Mutating a nanobody against a cytochrome c oxidase subunit

The target is a cytochrome c oxidase subunit from Ochrophyta: MSANLKTTPIDKRFPTTNQANHCWNRYNEWVMCMKKTEGDEDACKPMRQLAISICPDEWTAKWDEERDEGRFAGVKWSG

The starting nanobody, numbered sequentially along the chain, is: EVQLVESGGGLVQAGGSLRLSCVASGIPIEDEIMAWYRQPPGNERDWVATIAGEVTSYADSVKGRFTVSRDNAKNTLYLQMNSLEPEDTATYYCWDLLVDIWGQGTLVTVSS

Modelled complex:
């Protein structure tokens, strides 16, 4: 089964040529912001909003869990 | 070499307005994640505003009074400060998150 980029229901976002990478980059930019601000959610809110607007909810939830468990493949926060 | 240089600070009376500039060199700011911070005298540096793409966020203490924007042709980030209060007195810094550099700061003094 090939993975298609998924969004929230009804979202007819255009083709997936760069959407998965775009989603991944926005999420990692948010993690980088949290790392550099030592967890300042308000300062990083724009990054979180951008990531959520593009990424399927299942992906951000999975990545949040992976970060909590120390197995996230992207930007490491808290060291 | 990437550099950020703030300017536009000065002495202003309460209720006044001031626009700060942060000129970037060595990197186009168009897609950068940038923020304004301020450090009141004798205190730690506080977050003021963040801009990422077209999305902005502001600290509660400045919301409705301050506006962050950028002019890509001039490679400059702005902070428009209206309805200034003495508690806004601080050195203001701009920051590029991904490059992780800060400017030298520009002092804003708001007198009552």

All structures and effects here are computed predictions, not measurements, and real binding may differ.

The first variant combines A52G and T56L in the binder's CDR2. A52 rests against target M47, while T56 only grazes target P46. The variant is predicted to associate less readily than the starting design, which remains the reference (the best so far, and the base for each new variant). G52 loses M47 and just brushes target P46 and L50, and L56 adds nothing. The pose shifts, and binder L97 stops packing against target K36. Losing the alanine methyl is a plausible cause, though the mutations aren't separated.

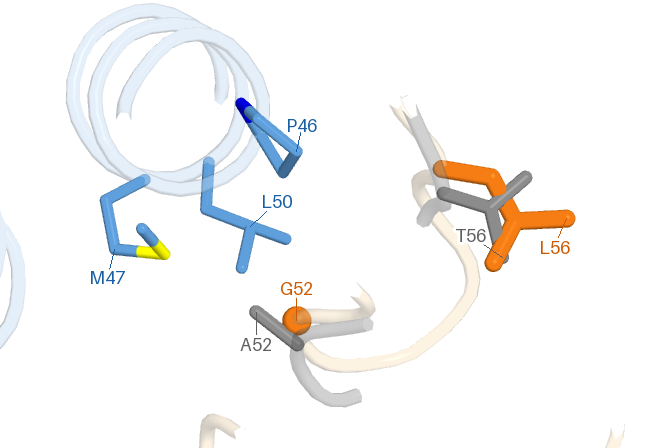
A52G and T56L near target P46, M47 and L50, with old side chains in gray, new ones in orange and target residues in blue. Only one of the repeated predictions is pictured each time, with dashes for its possible hydrogen bonds; the text counts only contacts that most of the models share.

S57K replaces a CDR2 serine that hydrogen-bonds to the backbone of target D42 and touches target P46. It lowers predicted affinity sharply and is dropped. No reliable bound arrangement emerges, perhaps because a long, charged lysine doesn't fit where the small serine does.

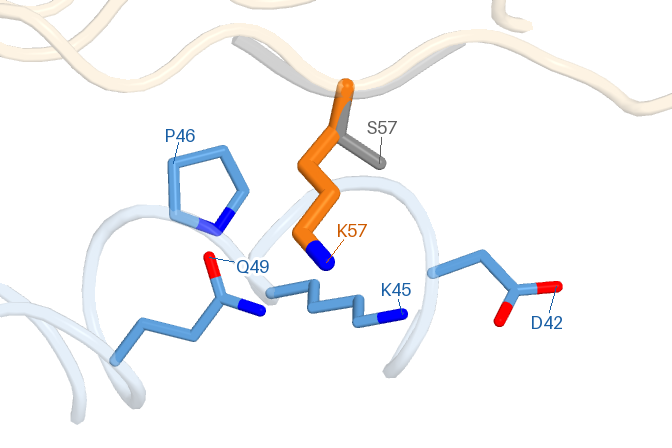
S57K overlaid on the reference pose, near target D42, K45, P46 and Q49.

L97I changes a CDR3 leucine that contacts target C33 and K36 and hydrogen-bonds to K36 through its backbone. This binder is expected to bind more strongly and becomes the reference. I97 keeps the packing without the hydrogen bond, while binder A52 gains target P46 and binder I33 loses target E29. The beta-branched shape may seat the loop better, but the contacts don't clearly explain the gain.

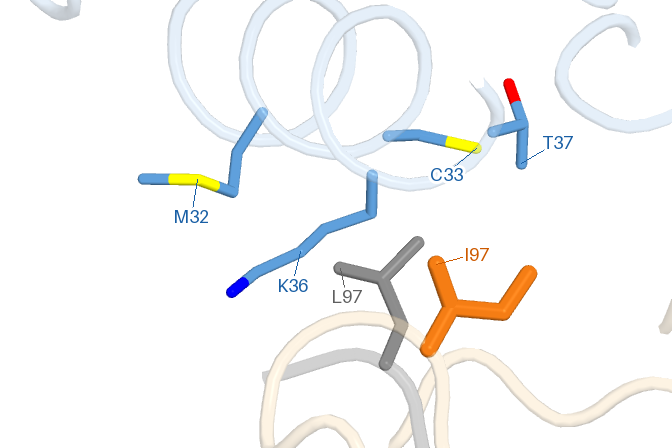
L97I beside target M32, C33, K36 and T37.

W95Q replaces the CDR3 tryptophan lying against target K36 and T37. After this mutation, predicted affinity is much lower, so W95 stays. The variant has no dependable pose. The broad indole probably covers the aliphatic part of K36 in a way that a smaller, polar glutamine can't.

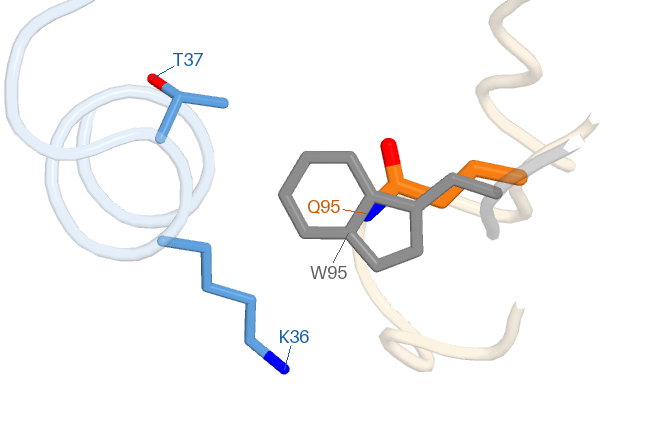
W95Q beside target K36 and T37.

I97G removes the side chain that meets target C33 and K36. The variant is predicted to associate far less readily than the reference and can't be placed reliably on the target. Glycine likely leaves a gap in the packing and may also loosen CDR3.

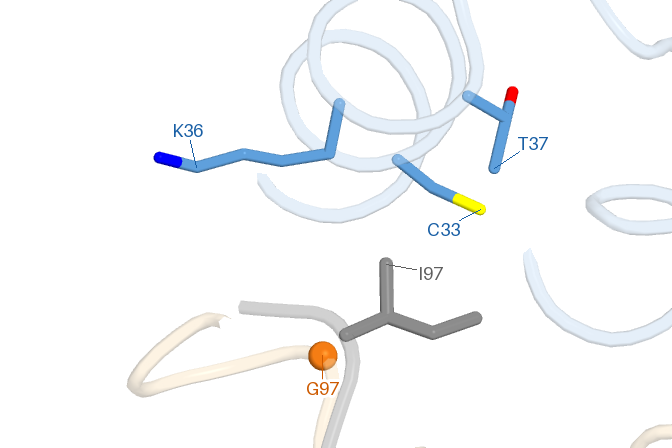
I97G overlaid on the reference pose, near target C33, K36 and T37.

V55G and L98H alter two loops at once. In the reference, CDR2's V55 contacts target P46, Q49 and L50, and CDR3's L98 contacts target E29 and M32. The pair greatly lowers computed affinity, leaving no convincing pose. Both mutations remove hydrophobic surface, so either could be responsible.

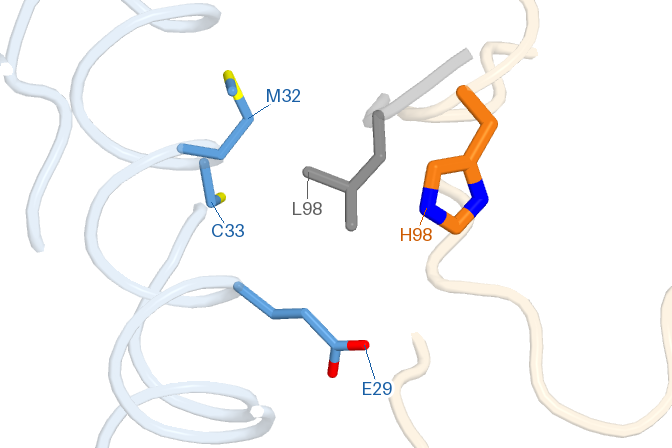
L98H overlaid on the reference pose, near target E29, M32 and C33.

L98Y changes only the leucine next to target E29 and M32. This binder is predicted to bind much more weakly than the reference. Yet Y98 keeps both contacts and adds a hydrogen bond to the E29 backbone, so the contacts don't explain the loss. Possibly the rigid ring and its hydroxyl are awkward to accommodate against this helix.

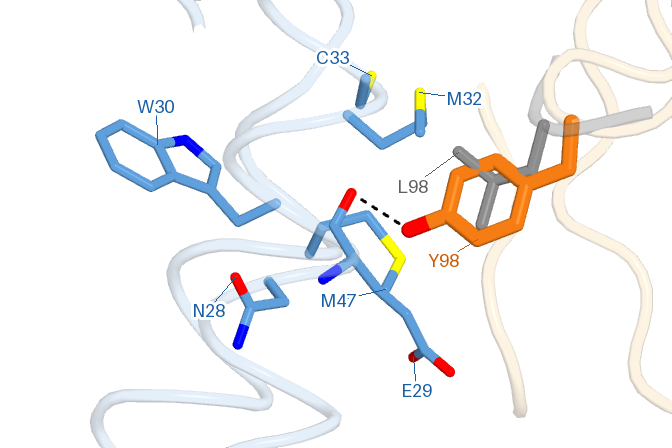
L98Y among target residues including E29, M32, C33 and M47.

I97D and L98N replace the CDR3 pair that covers target C33 and K36, and E29 and M32, respectively. Afterward, expected affinity is far below that of the reference, and the binding mode is unresolved. Aspartate and asparagine are costly to take out of water, which probably makes them poor partners for a cysteine and methionine patch.

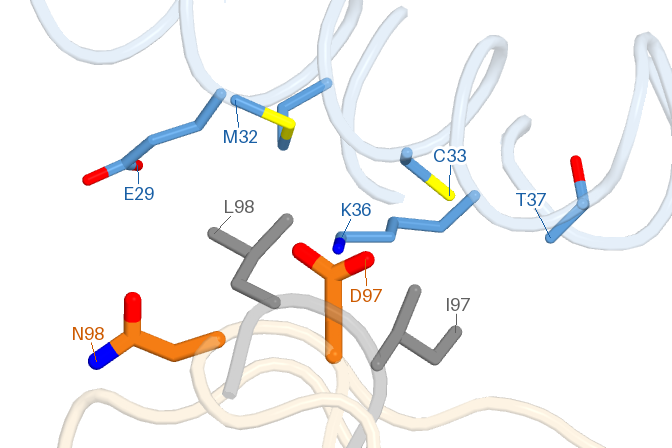
I97D and L98N overlaid on the reference pose, near target E29, M32, C33 and K36.

V55F enlarges the CDR2 valine sitting on target P46, Q49 and L50. The variant is predicted to associate more readily and becomes the reference, carrying L97I with it. F55 keeps those contacts and reaches target S53, while binder T50 gains packing against target A43. The ring likely helps by covering more of this helix face.

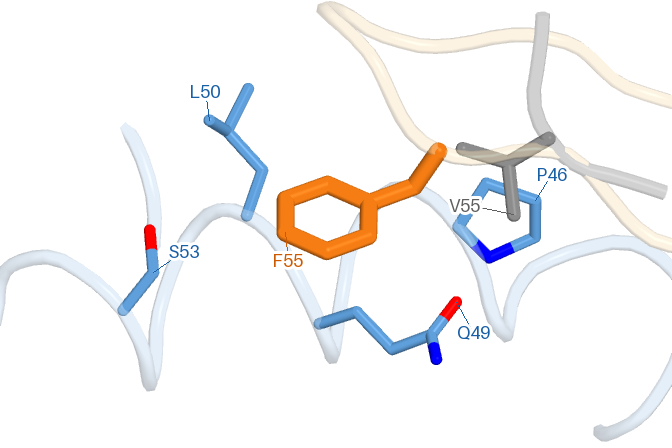
V55F beside target P46, Q49, L50 and S53.

S57G and L98R change the serine at target D42 and P46 and the leucine at target E29 and M32. Together they lower predicted affinity, and neither is kept from this variant. G57 loses the hydrogen bond and only skims P46, while R98 hardly reaches E29. Binder I97 trades target K36 for M47, and binder T50 loses its packing on target A43. Arginine forms no salt bridge with E29, so there seems to be little to repay the lost packing.

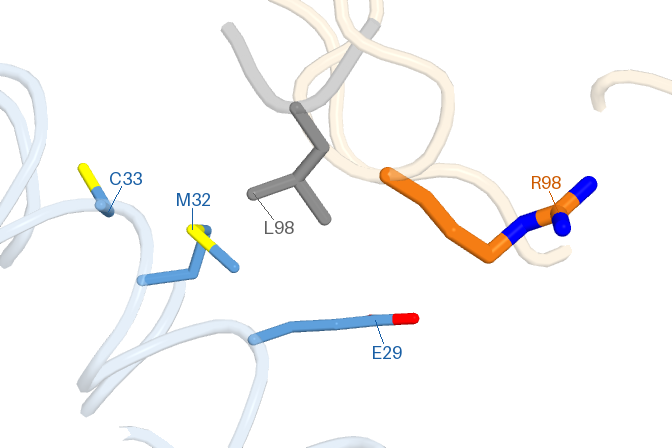
L98R beside target E29, M32 and C33.

D100S replaces the CDR3 aspartate that lies against target K36 and forms a salt bridge with it. This binder is expected to bind far more weakly than the reference. S100 still hydrogen-bonds to K36, but the charge pairing is gone, as is the packing of binder I97 against that lysine. A neutral hydrogen bond appears to be a poor substitute here.

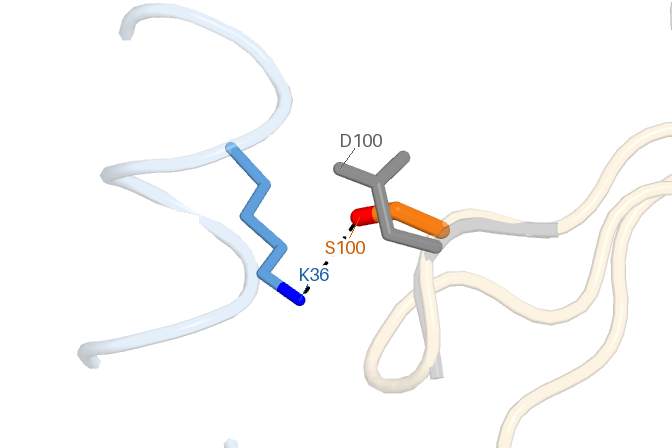
D100S beside target K36.

D31M and F55H change a CDR1 aspartate with no stable target contact and the phenylalanine spanning target P46, Q49, L50 and S53. With both in place, predicted affinity is much lower than that of the reference. M31 only brushes target H22 and R26, and H55 keeps all of phenylalanine's partners except S53. A smaller, more polar ring may suit this face poorly, though D31M could contribute too.

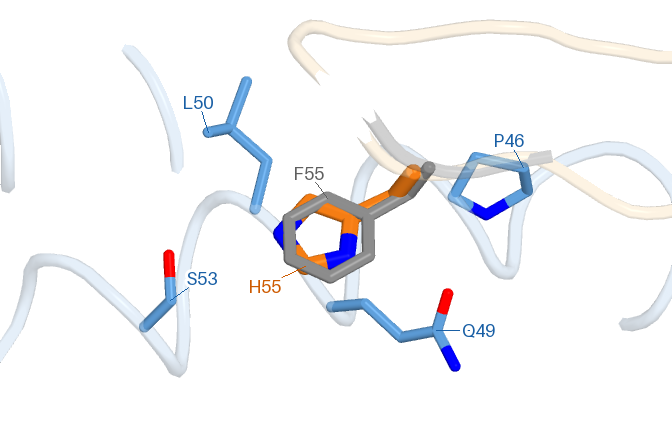
F55H beside target P46, Q49, L50 and S53.

G53P and S57K both sit in CDR2, where G53 grazes target L50 and S57 meets target D42 and P46. The variant is predicted to associate far less readily than the reference, with no trustworthy pose. S57K did the same alone in the starting design, so this says little about the proline.

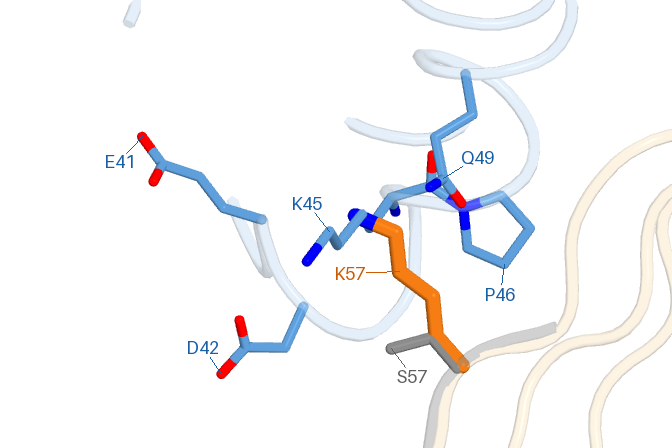
S57K from the G53P, S57K variant, overlaid on the reference pose near target D42, K45 and P46.

I97L and V99I restore the original leucine at the position facing target C33 and K36, and change a CDR3 valine with no consistent target contact. This lowers modelled affinity, so the reference stands. L97 regains its backbone hydrogen bond to K36 but packs only against C33, and I99 finds no steady partner. Binder T50, L98 and D100 lose packing against target A43, M32 and K36, respectively, which suggests a looser fit overall.

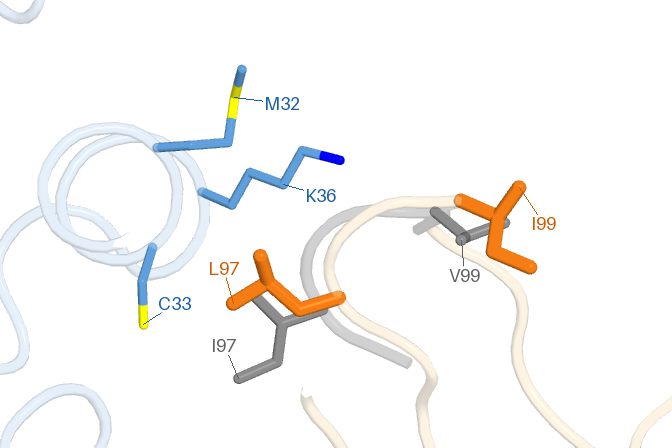
I97L and V99I near target M32, C33 and K36.

A52V and S57G enlarge the alanine on target P46 and M47 and remove the serine that hydrogen-bonds to target D42. This binder is predicted to bind more strongly, and both mutations join the reference. V52 keeps the same partners, G57 gives up the hydrogen bond and scarcely meets P46, and binder T50 loses packing against target A43. Valine may fill the space better, but neither mutation is tested alone. The serine's hydrogen bond does look dispensable in this setting.

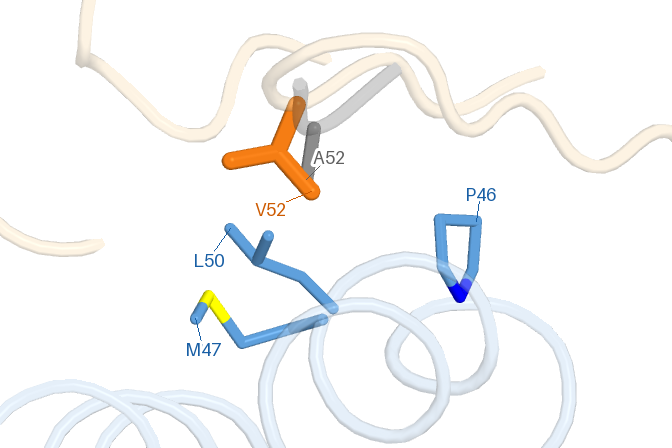
A52V beside target P46, M47 and L50.

I97Q puts an amide in place of the isoleucine on target C33 and K36. After this mutation, computed affinity is far below that of the reference, and no clear pose emerges. As with glycine and aspartate, the likely problem is the loss of a compact hydrophobic side chain.

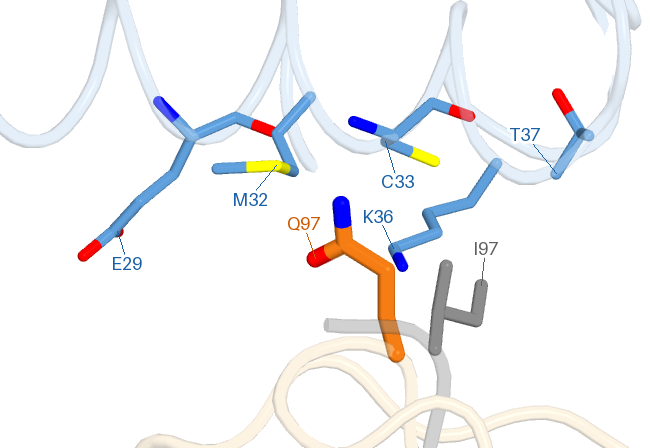
I97Q overlaid on the reference pose, near target M32, C33, K36 and T37.

V52F further enlarges the residue facing target P46 and M47. The variant is predicted to associate much less readily, so V52 stays. F52 actually adds target L50, while binder I97 gains target T37 and binder L98 gains target C33 and M47. Those extra contacts don't account for the drop, though the ring may be too bulky to fit without strain.

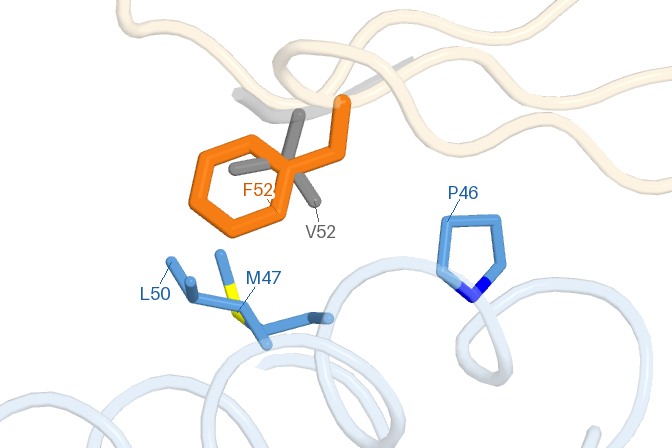
V52F beside target P46, M47 and L50.

L98I moves the branch point of the side chain on target E29 and M32. This binder is expected to bind about as strongly as the reference, which keeps L98. I98 contacts the same residues, suggesting that either aliphatic shape serves here.

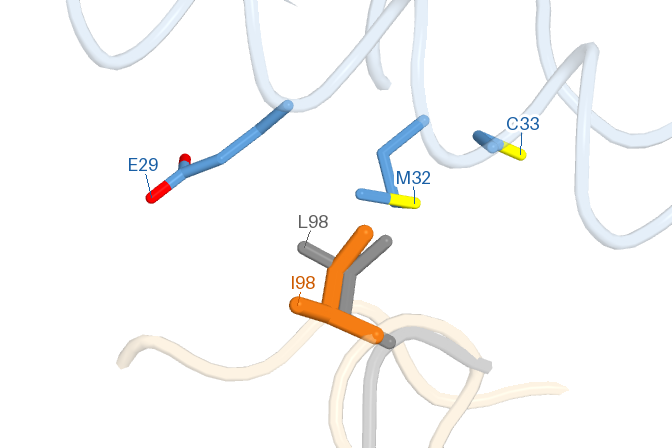
L98I beside target E29, M32 and C33.

I97L, now on its own, swaps the isoleucine at target C33 and K36 back to leucine. Predicted affinity is lower afterward, so I97 stays. L97 touches the same residues, so the contacts give no explanation, but the result agrees with the earlier comparison and points to a preference for isoleucine's shape.

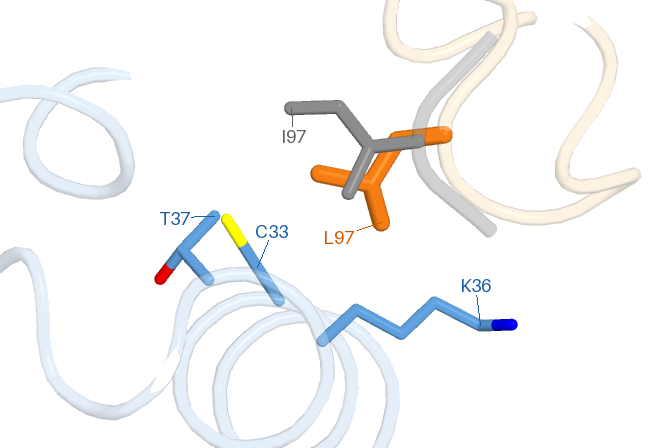
I97L beside target C33, K36 and T37.

The best design overall carries A52V, V55F, S57G and L97I. It is predicted to bind far better than the starting nanobody, and its interface is modelled with confidence.

Its sequence is: EVQLVESGGGLVQAGGSLRLSCVASGIPIEDEIMAWYRQPPGNERDWVATIVGEFTGYADSVKGRFTVSRDNAKNTLYLQMNSLEPEDTATYYCWDILVDIWGQGTLVTVSS

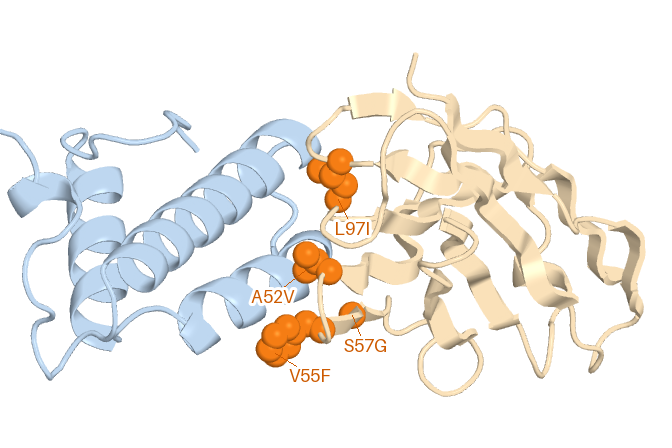
The whole final complex, with the target in pale blue, the binder in pale orange and side chains that differ from the start as orange spheres.

Against this target, the predictions favor closely fitted hydrophobic side chains on its helices, plus a charge pair. In the binder's CDR3, that means tryptophan at 95 over target K36 and T37, isoleucine at 97 on target C33 and K36, leucine or isoleucine at 98 on target E29 and M32, and aspartate at 100 to pair with target K36. In CDR2, they favor phenylalanine at 55 across target P46, Q49 and L50, and valine at 52 on target P46 and M47 in combination with glycine at 57. Binder I33 on target M47, binder W47 on target D42 and A43, and binder T50 on target A43 and P46 complete the interface, though none of them is varied here.

The predictions argue against glycine or polar residues at binder position 97, glutamine at 95, lysine at 57 and trading the charge at 100 for serine. They also favor choosing bulk position by position, since an aromatic ring helps at 55, while phenylalanine at 52 and tyrosine at 98 are expected to weaken binding greatly despite adding contacts.